The surface this binder covers is mostly helical, a mix of leucines, phenylalanines and polar side chains bordered by loops and strands. It belongs to ABC-three component system middle component 8, from Eubacteriales.

Target sequence: MIKPTKFLNLNTCILKISSEILSILIEEKSITFSDLQSKLLKDSNEDYEYNFLPSIDFLFLLGKIKYSPKTDILELIQ

The 78-residue starting minibinder: MKISKETEEEAKELIKEAKEMFKNNPEYVKKALSEFGGSGEVRYKQLKKFFEIIDEELKHNPEAFEAAVALLKILKKQ

Predicted structure:
Amino acid sequence: MIKPTKFLNLNTCILKISSEILSILIEEKSITFSDLQSKLLKDSNEDYEYNFLPSIDFLFLLGKIKYSPKTDILELIQ
Amino acid sequence: MKISKETEEEAKELIKEAKEMFKNNPEYVKKALSEFGGSGEVRYKQLKKFFEIIDEELKHNPEAFEAAVALLKILKKQ
């Protein structure tokens, strides 16, 4: 009997959520952190809630996003 | 399915670049992550787990590999 486990897919979740974040930013050019979180988590499961920040972190490590704390704006870096 | 050898290597290189930034700049990364919210130290540890297993996941988990390729394709549109 095979048990499903969410945590065996940690890397898949972060990579997929990162892709979704990038797709939104390509369309929107910039968005507040609050609005982005609302869009992604509206009907999402616990994996999205748990991995949202790590996915933002990963995009930062790729050099693809910039965050402005004073305005709460995330921007795509070209 | 036609996944080129070139695309496979590009996806692996993408992950490698983020991993090098992460490993070579721990204090800078922790500081930057804290600006996104919460503890940069805690999230650095979470990302450490991601990078520790990603190479094996890409080899043995088709979902993770496909997610990495999908991310690469979005980035190449930019």

Every statement about binding here is a prediction drawn from a modelled interface, so neither structures nor outcomes are measured. Each design mutates the reference, the best binder so far, and is compared with it.

What happens when the binder's alanine 32, in helix 2, changes to glutamate?

Predicted binding is essentially unchanged. Both side chains rest against the target's Phe60, and the new charge finds no partner. The starting design remains the reference.

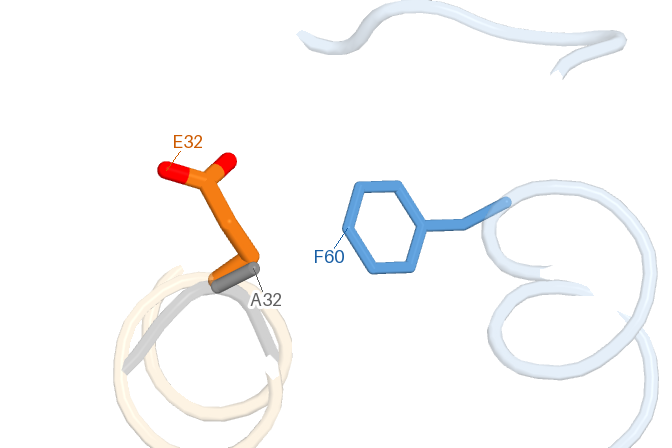
Alanine 32 to glutamate beside Phe60, with the old side chain gray, the new one orange and the target blue. In every panel, a dashed line is a polar contact in that particular model; the discussion ignores those that don't recur across predictions.

How does the binder respond to isoleucine 74 to histidine plus leucine 75 to aspartate, both in helix 4?

Computed binding goes down, and the pair is dropped. His74 hydrogen-bonds to the target's Ser23 and Asp75 forms a salt bridge with its Lys64, but position 75 lets go of target Leu22. The binder's Phe50 also loses its backbone hydrogen bond to target Asn11. The new polar pairings may not repay these losses.

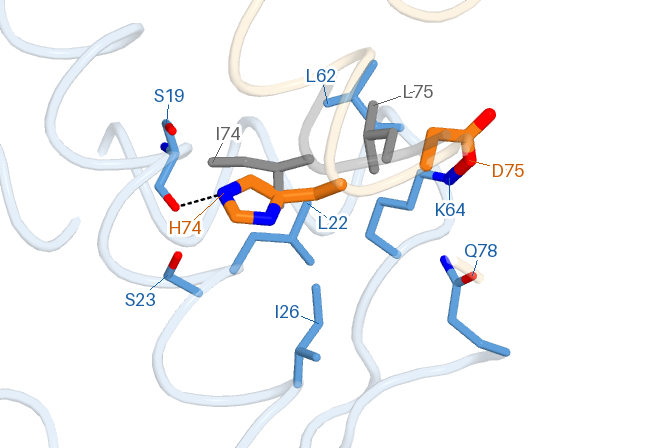
Isoleucine 74 to histidine and leucine 75 to aspartate, near target Leu22, Ser23 and Lys64.

What follows from tyrosine 28 to phenylalanine in helix 2, with alanine 67 to valine in helix 4?

Predicted affinity is lower, so neither is kept. Phe28 still meets the target's Phe60, while Val67 reaches beyond target Leu15 to Leu10 and Lys16. Elsewhere, contacts with the target's Asp57 and Phe58 slip, as does the backbone hydrogen bond to its Asn11. The bulkier valine may nudge the binder aside, though neither mutation is tested alone.

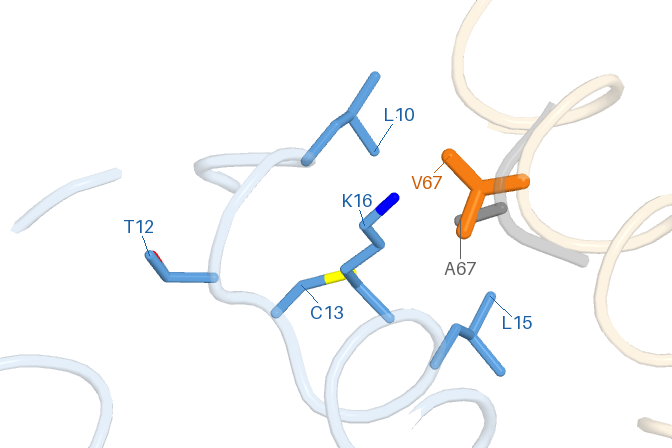
Alanine 67 to valine among target Leu10, Leu15 and Lys16.

Does isoleucine 74 to valine make a difference?

Predicted binding stays about level, and the reference stands. The shorter side chain holds the target's Leu22 and exchanges Ser19 for Ser23, suggesting that the extra carbon is dispensable.

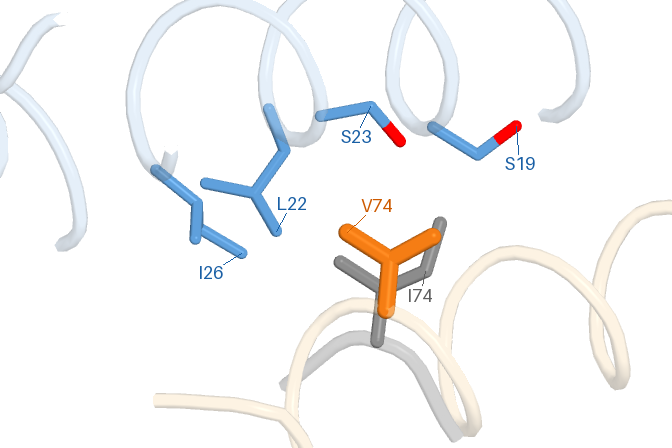
Isoleucine 74 to valine beside target Ser19, Leu22 and Ser23.

What comes of leucine 33 to phenylalanine in helix 2, together with glutamate 57 to glutamine in helix 3?

Predicted binding is improved, and this design becomes the reference. Where Leu33 touched only the target's Asp57, the ring also reaches its Phe60 and Leu61, plausibly covering that nonpolar patch better. The binder's Glu57 only grazed the target, whereas Gln57 hydrogen-bonds to target Asn9 and lies against Asn11. Either mutation, or both, could be responsible.

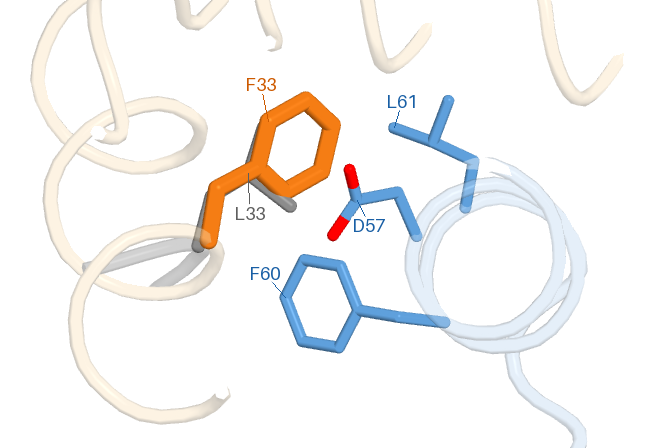
Leucine 33 to phenylalanine with target Asp57, Phe60 and Leu61.

How do phenylalanine 33 to tryptophan and, in helix 3, arginine 43 to tryptophan fare?

Computed binding goes down sharply, and both are discarded. Trp33 hydrogen-bonds to the target's Asp57 but leaves Phe60 and Leu61. Trp43 keeps only target Leu53, giving up Pro54 and arginine's salt bridge to Asp57. The binder's Ala18 and Tyr28 lose contacts too, as though the large rings keep the surfaces from closing.

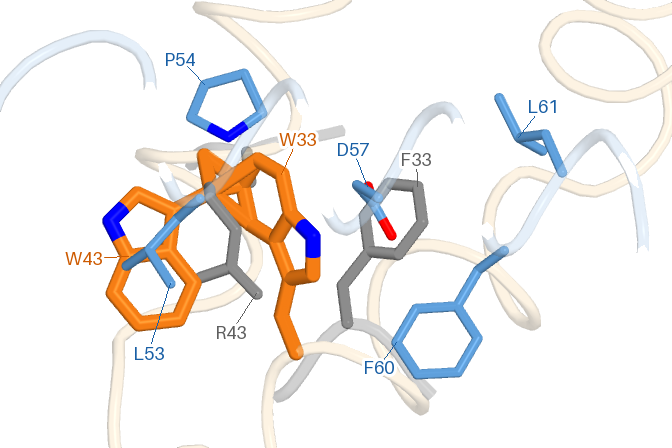
Phenylalanine 33 and arginine 43, each to tryptophan, near target Leu53, Asp57 and Phe60.

What is the effect of tyrosine 28 to lysine?

Predicted affinity hardly moves, and tyrosine stays. Its ring leaned on the target's Phe60, while lysine makes no lasting contact, so this particular interaction appears to contribute little.

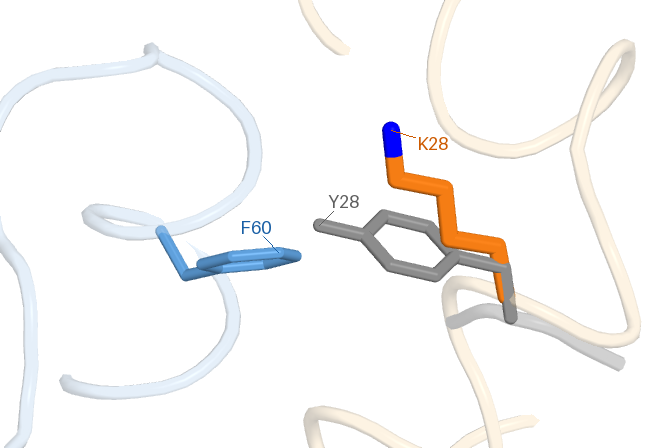
Tyrosine 28 to lysine beside target Phe60.

Where does glutamine 46 to isoleucine, in helix 3, lead?

Predicted affinity is higher, making this the new reference. Gln46 hydrogen-bonded to the target's Tyr50. Ile46 instead sits against target Pro54, and the neighbouring binder residue Leu47 gains target Phe58. A nonpolar side chain on the proline ring is probably worth more than a hydrogen bond for which water competes.

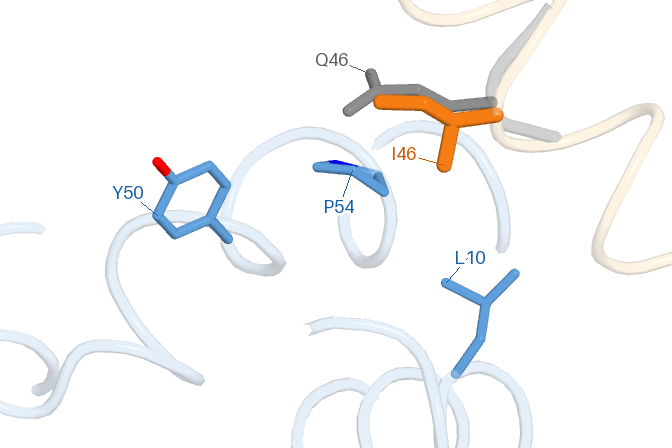
Glutamine 46 to isoleucine with target Leu10, Tyr50 and Pro54.

What about alanine 18 to glutamate in helix 1, combined with lysine 49 to leucine in helix 3?

Predicted binding is greatly reduced, and the design is set aside. It cannot be placed reliably on the target, so only the old contacts offer clues. Ala18 nestled against the target's Leu61 and Leu62, and Lys49 against its Leu10. Forcing a larger, charged group against two leucines is a likely cause, though the second mutation may contribute.

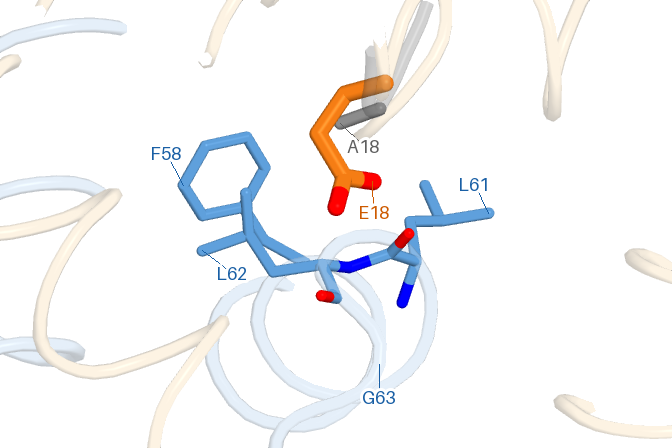
Alanine 18 to glutamate, overlaid on the reference's pose, near target Phe58, Leu61 and Leu62.

Does lysine 45 to arginine, in helix 3, alter the prediction?

Computed binding is much the same, and the reference holds. The positive charge is preserved, and neither side chain steadily engages the target.

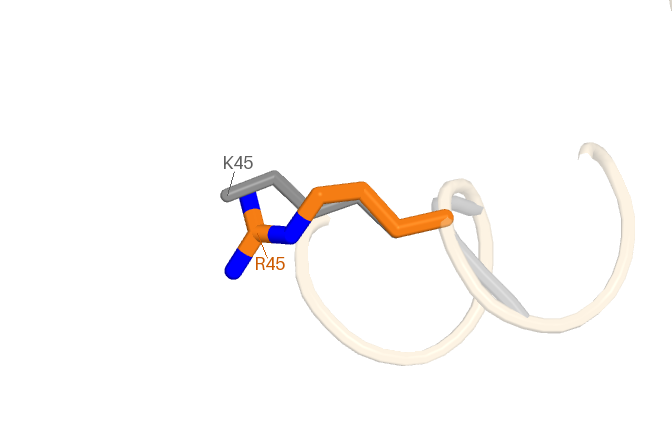
Lysine 45 to arginine, with no target residue near enough to draw.

What results from phenylalanine 33 to tyrosine with leucine 75 to glutamine?

Predicted affinity is far lower, and neither carries forward. Tyr33 keeps the target's Asp57 but loses Phe60 and Leu61, while Gln75 keeps its Lys64 but loses Leu22. The binder's Ala18 and Val29 also part from target Leu61. Both mutations bring polar groups to nonpolar contacts, which may explain the fall, but their shares cannot be separated.

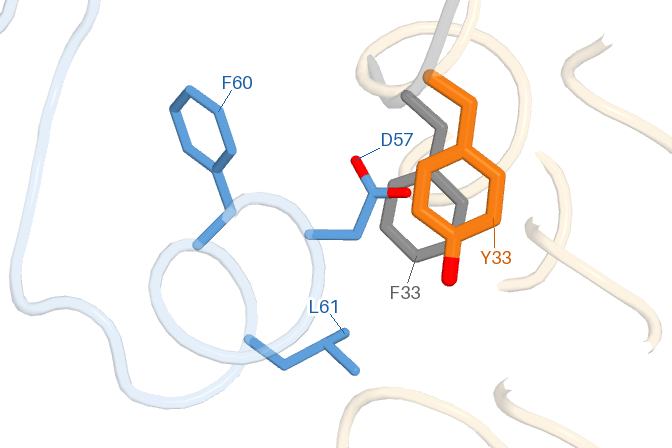
Phenylalanine 33 to tyrosine with target Asp57, Phe60 and Leu61.

How does a design with leucine 47 to methionine, in helix 3, and isoleucine 74 to valine compare?

Predicted binding is roughly unchanged, so the reference stays. Met47 gives up the target's Pro54 and Asp57 but retains Phe58 and Leu61, and Val74 still meets its Leu22. Enough hydrophobic contact seems to survive.

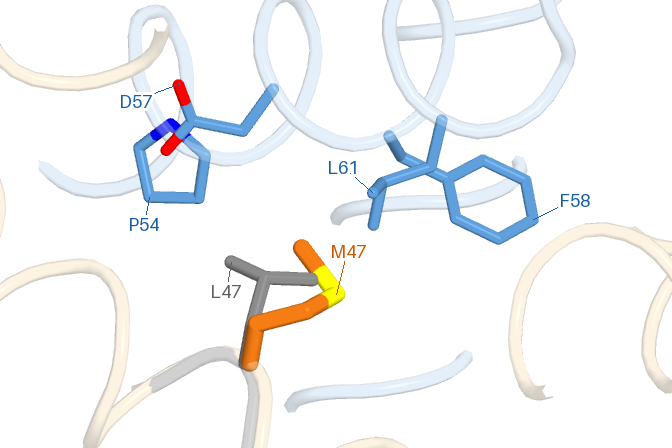
Leucine 47 to methionine near target Pro54, Asp57, Phe58 and Leu61.

What does glutamate 35 to glutamine do in helix 2?

It leaves predicted affinity about where it was and is not adopted. Either side chain only brushes the target's Tyr67 and Pro69, so the charge probably matters little.

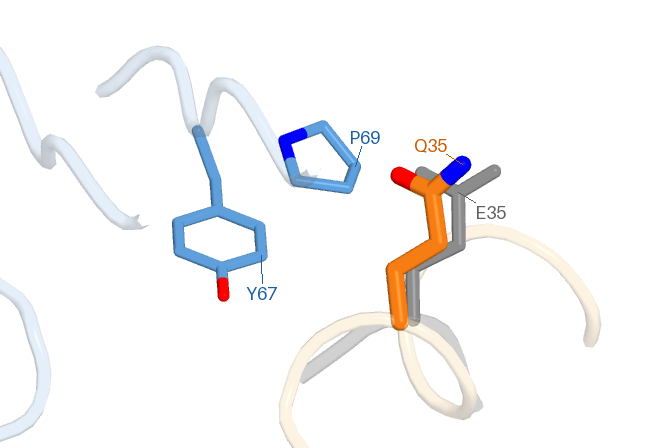
Glutamate 35 to glutamine near target Tyr67 and Pro69.

What if arginine 43 to glutamine accompanies leucine 47 to methionine?

Computed binding holds about steady, and the reference is retained. Gln43 replaces the salt bridge to the target's Asp57 with a hydrogen bond, while Met47 lies along its Pro54, Asp57 and Phe58. A neutral donor apparently serves this aspartate adequately.

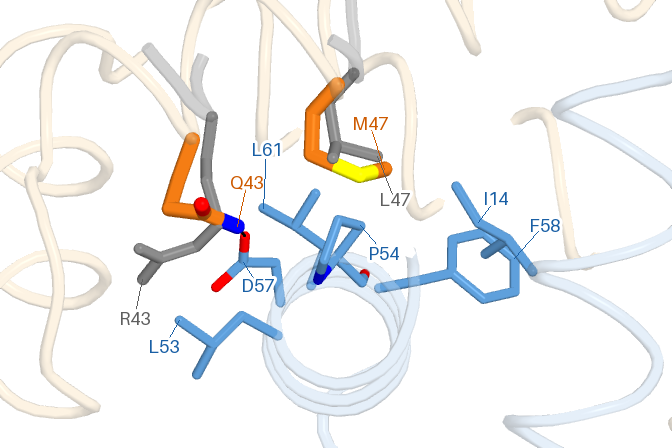
Arginine 43 to glutamine and leucine 47 to methionine, with target Leu53, Asp57 and Phe58.

How does helix 4 take alanine 70 to isoleucine alongside isoleucine 74 to valine?

There is little change in predicted binding, and neither is kept. Despite its bulk, Ile70 merely skims the target's Ser19, as alanine did, and Val74 preserves the contact with target Leu22.

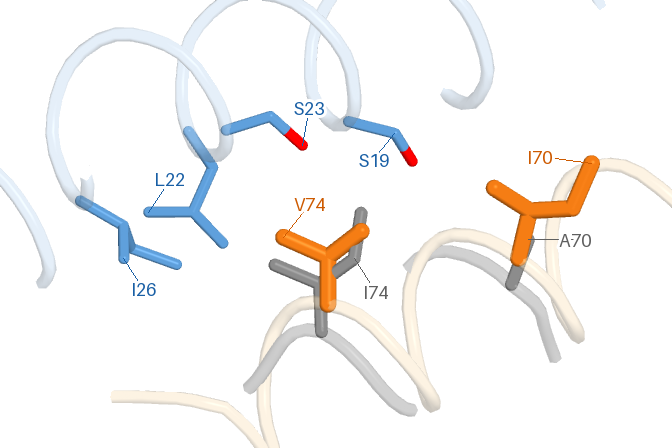
Alanine 70 to isoleucine and isoleucine 74 to valine, near target Ser19 and Leu22.

What do alanine 32 to glutamate and isoleucine 74 to valine do together?

Predicted affinity is similar, leaving the reference in place. Glu32 rests on the target's Phe60 and Val74 on its Leu22 and Ser23, just as each does alone.

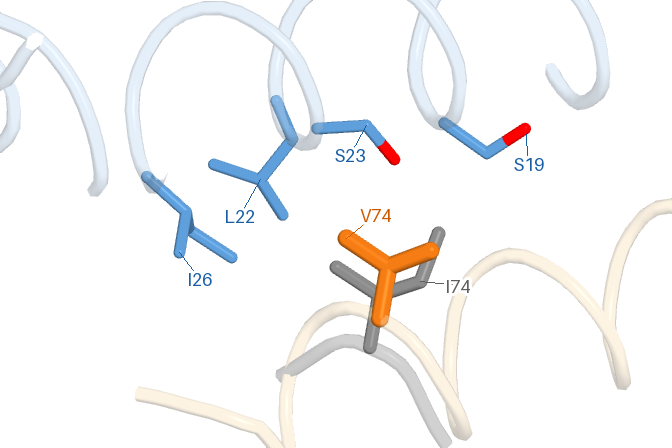
Isoleucine 74 to valine with target Leu22, Ser23 and Ile26.

How does phenylalanine 36 to arginine, in helix 2, turn out?

Predicted binding is reduced, so phenylalanine remains. Its ring lay across the target's Ile56, Asp57, Phe60 and Tyr67. Arginine hydrogen-bonds to Tyr67 and forms a salt bridge with target Asp72, but abandons Ile56, Asp57 and Phe60. The binder's Phe33 and Leu47 lose contacts as well. Lost packing seems to outweigh the new polar bonds.

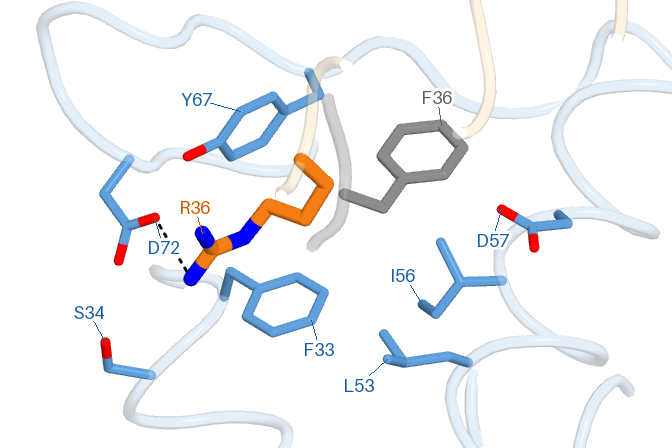
Phenylalanine 36 to arginine among target Phe33, Ile56, Tyr67 and Asp72.

The best design overall combines leucine 33 to phenylalanine, glutamine 46 to isoleucine and glutamate 57 to glutamine. Its predicted affinity is higher than the starting design's, and its interface is modelled with confidence.

Its sequence: MKISKETEEEAKELIKEAKEMFKNNPEYVKKAFSEFGGSGEVRYKILKKFFEIIDEQLKHNPEAFEAAVALLKILKKQ

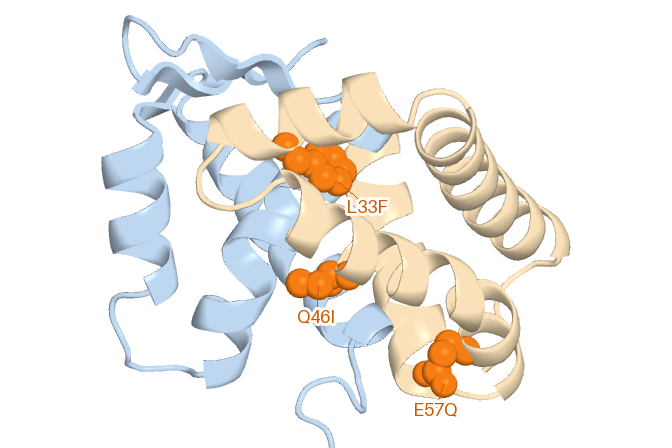
The final complex, with the target pale blue, the binder pale orange and the mutated side chains as orange spheres.

The predictions favor nonpolar cover for the target's Pro54, Phe58, Phe60, Leu61 and Leu62. On the binder, that means phenylalanine at 33 and 36, isoleucine at 46, leucine or methionine at 47, and probably a small residue at 18. The target's Leu22 appears to suit leucine at binder position 75 and isoleucine or valine at 74. The binder's Phe50 spans target Asn11, Ile14, Leu15 and Phe58, although no mutation tests it.

Polar side chains fit at binder position 43, where arginine or glutamine pairs with target Asp57, and possibly at 57, where glutamine meets target Asn11. Binder positions 32, 35, 45 and 70 tolerate the substitutions tried, and 28 accepts lysine. The predictions disfavor trading hydrophobic contact for a new hydrogen bond or salt bridge. Paired mutations also suggest avoiding charge at 18, tryptophan or tyrosine at 33, tryptophan at 43 and extra bulk at 67.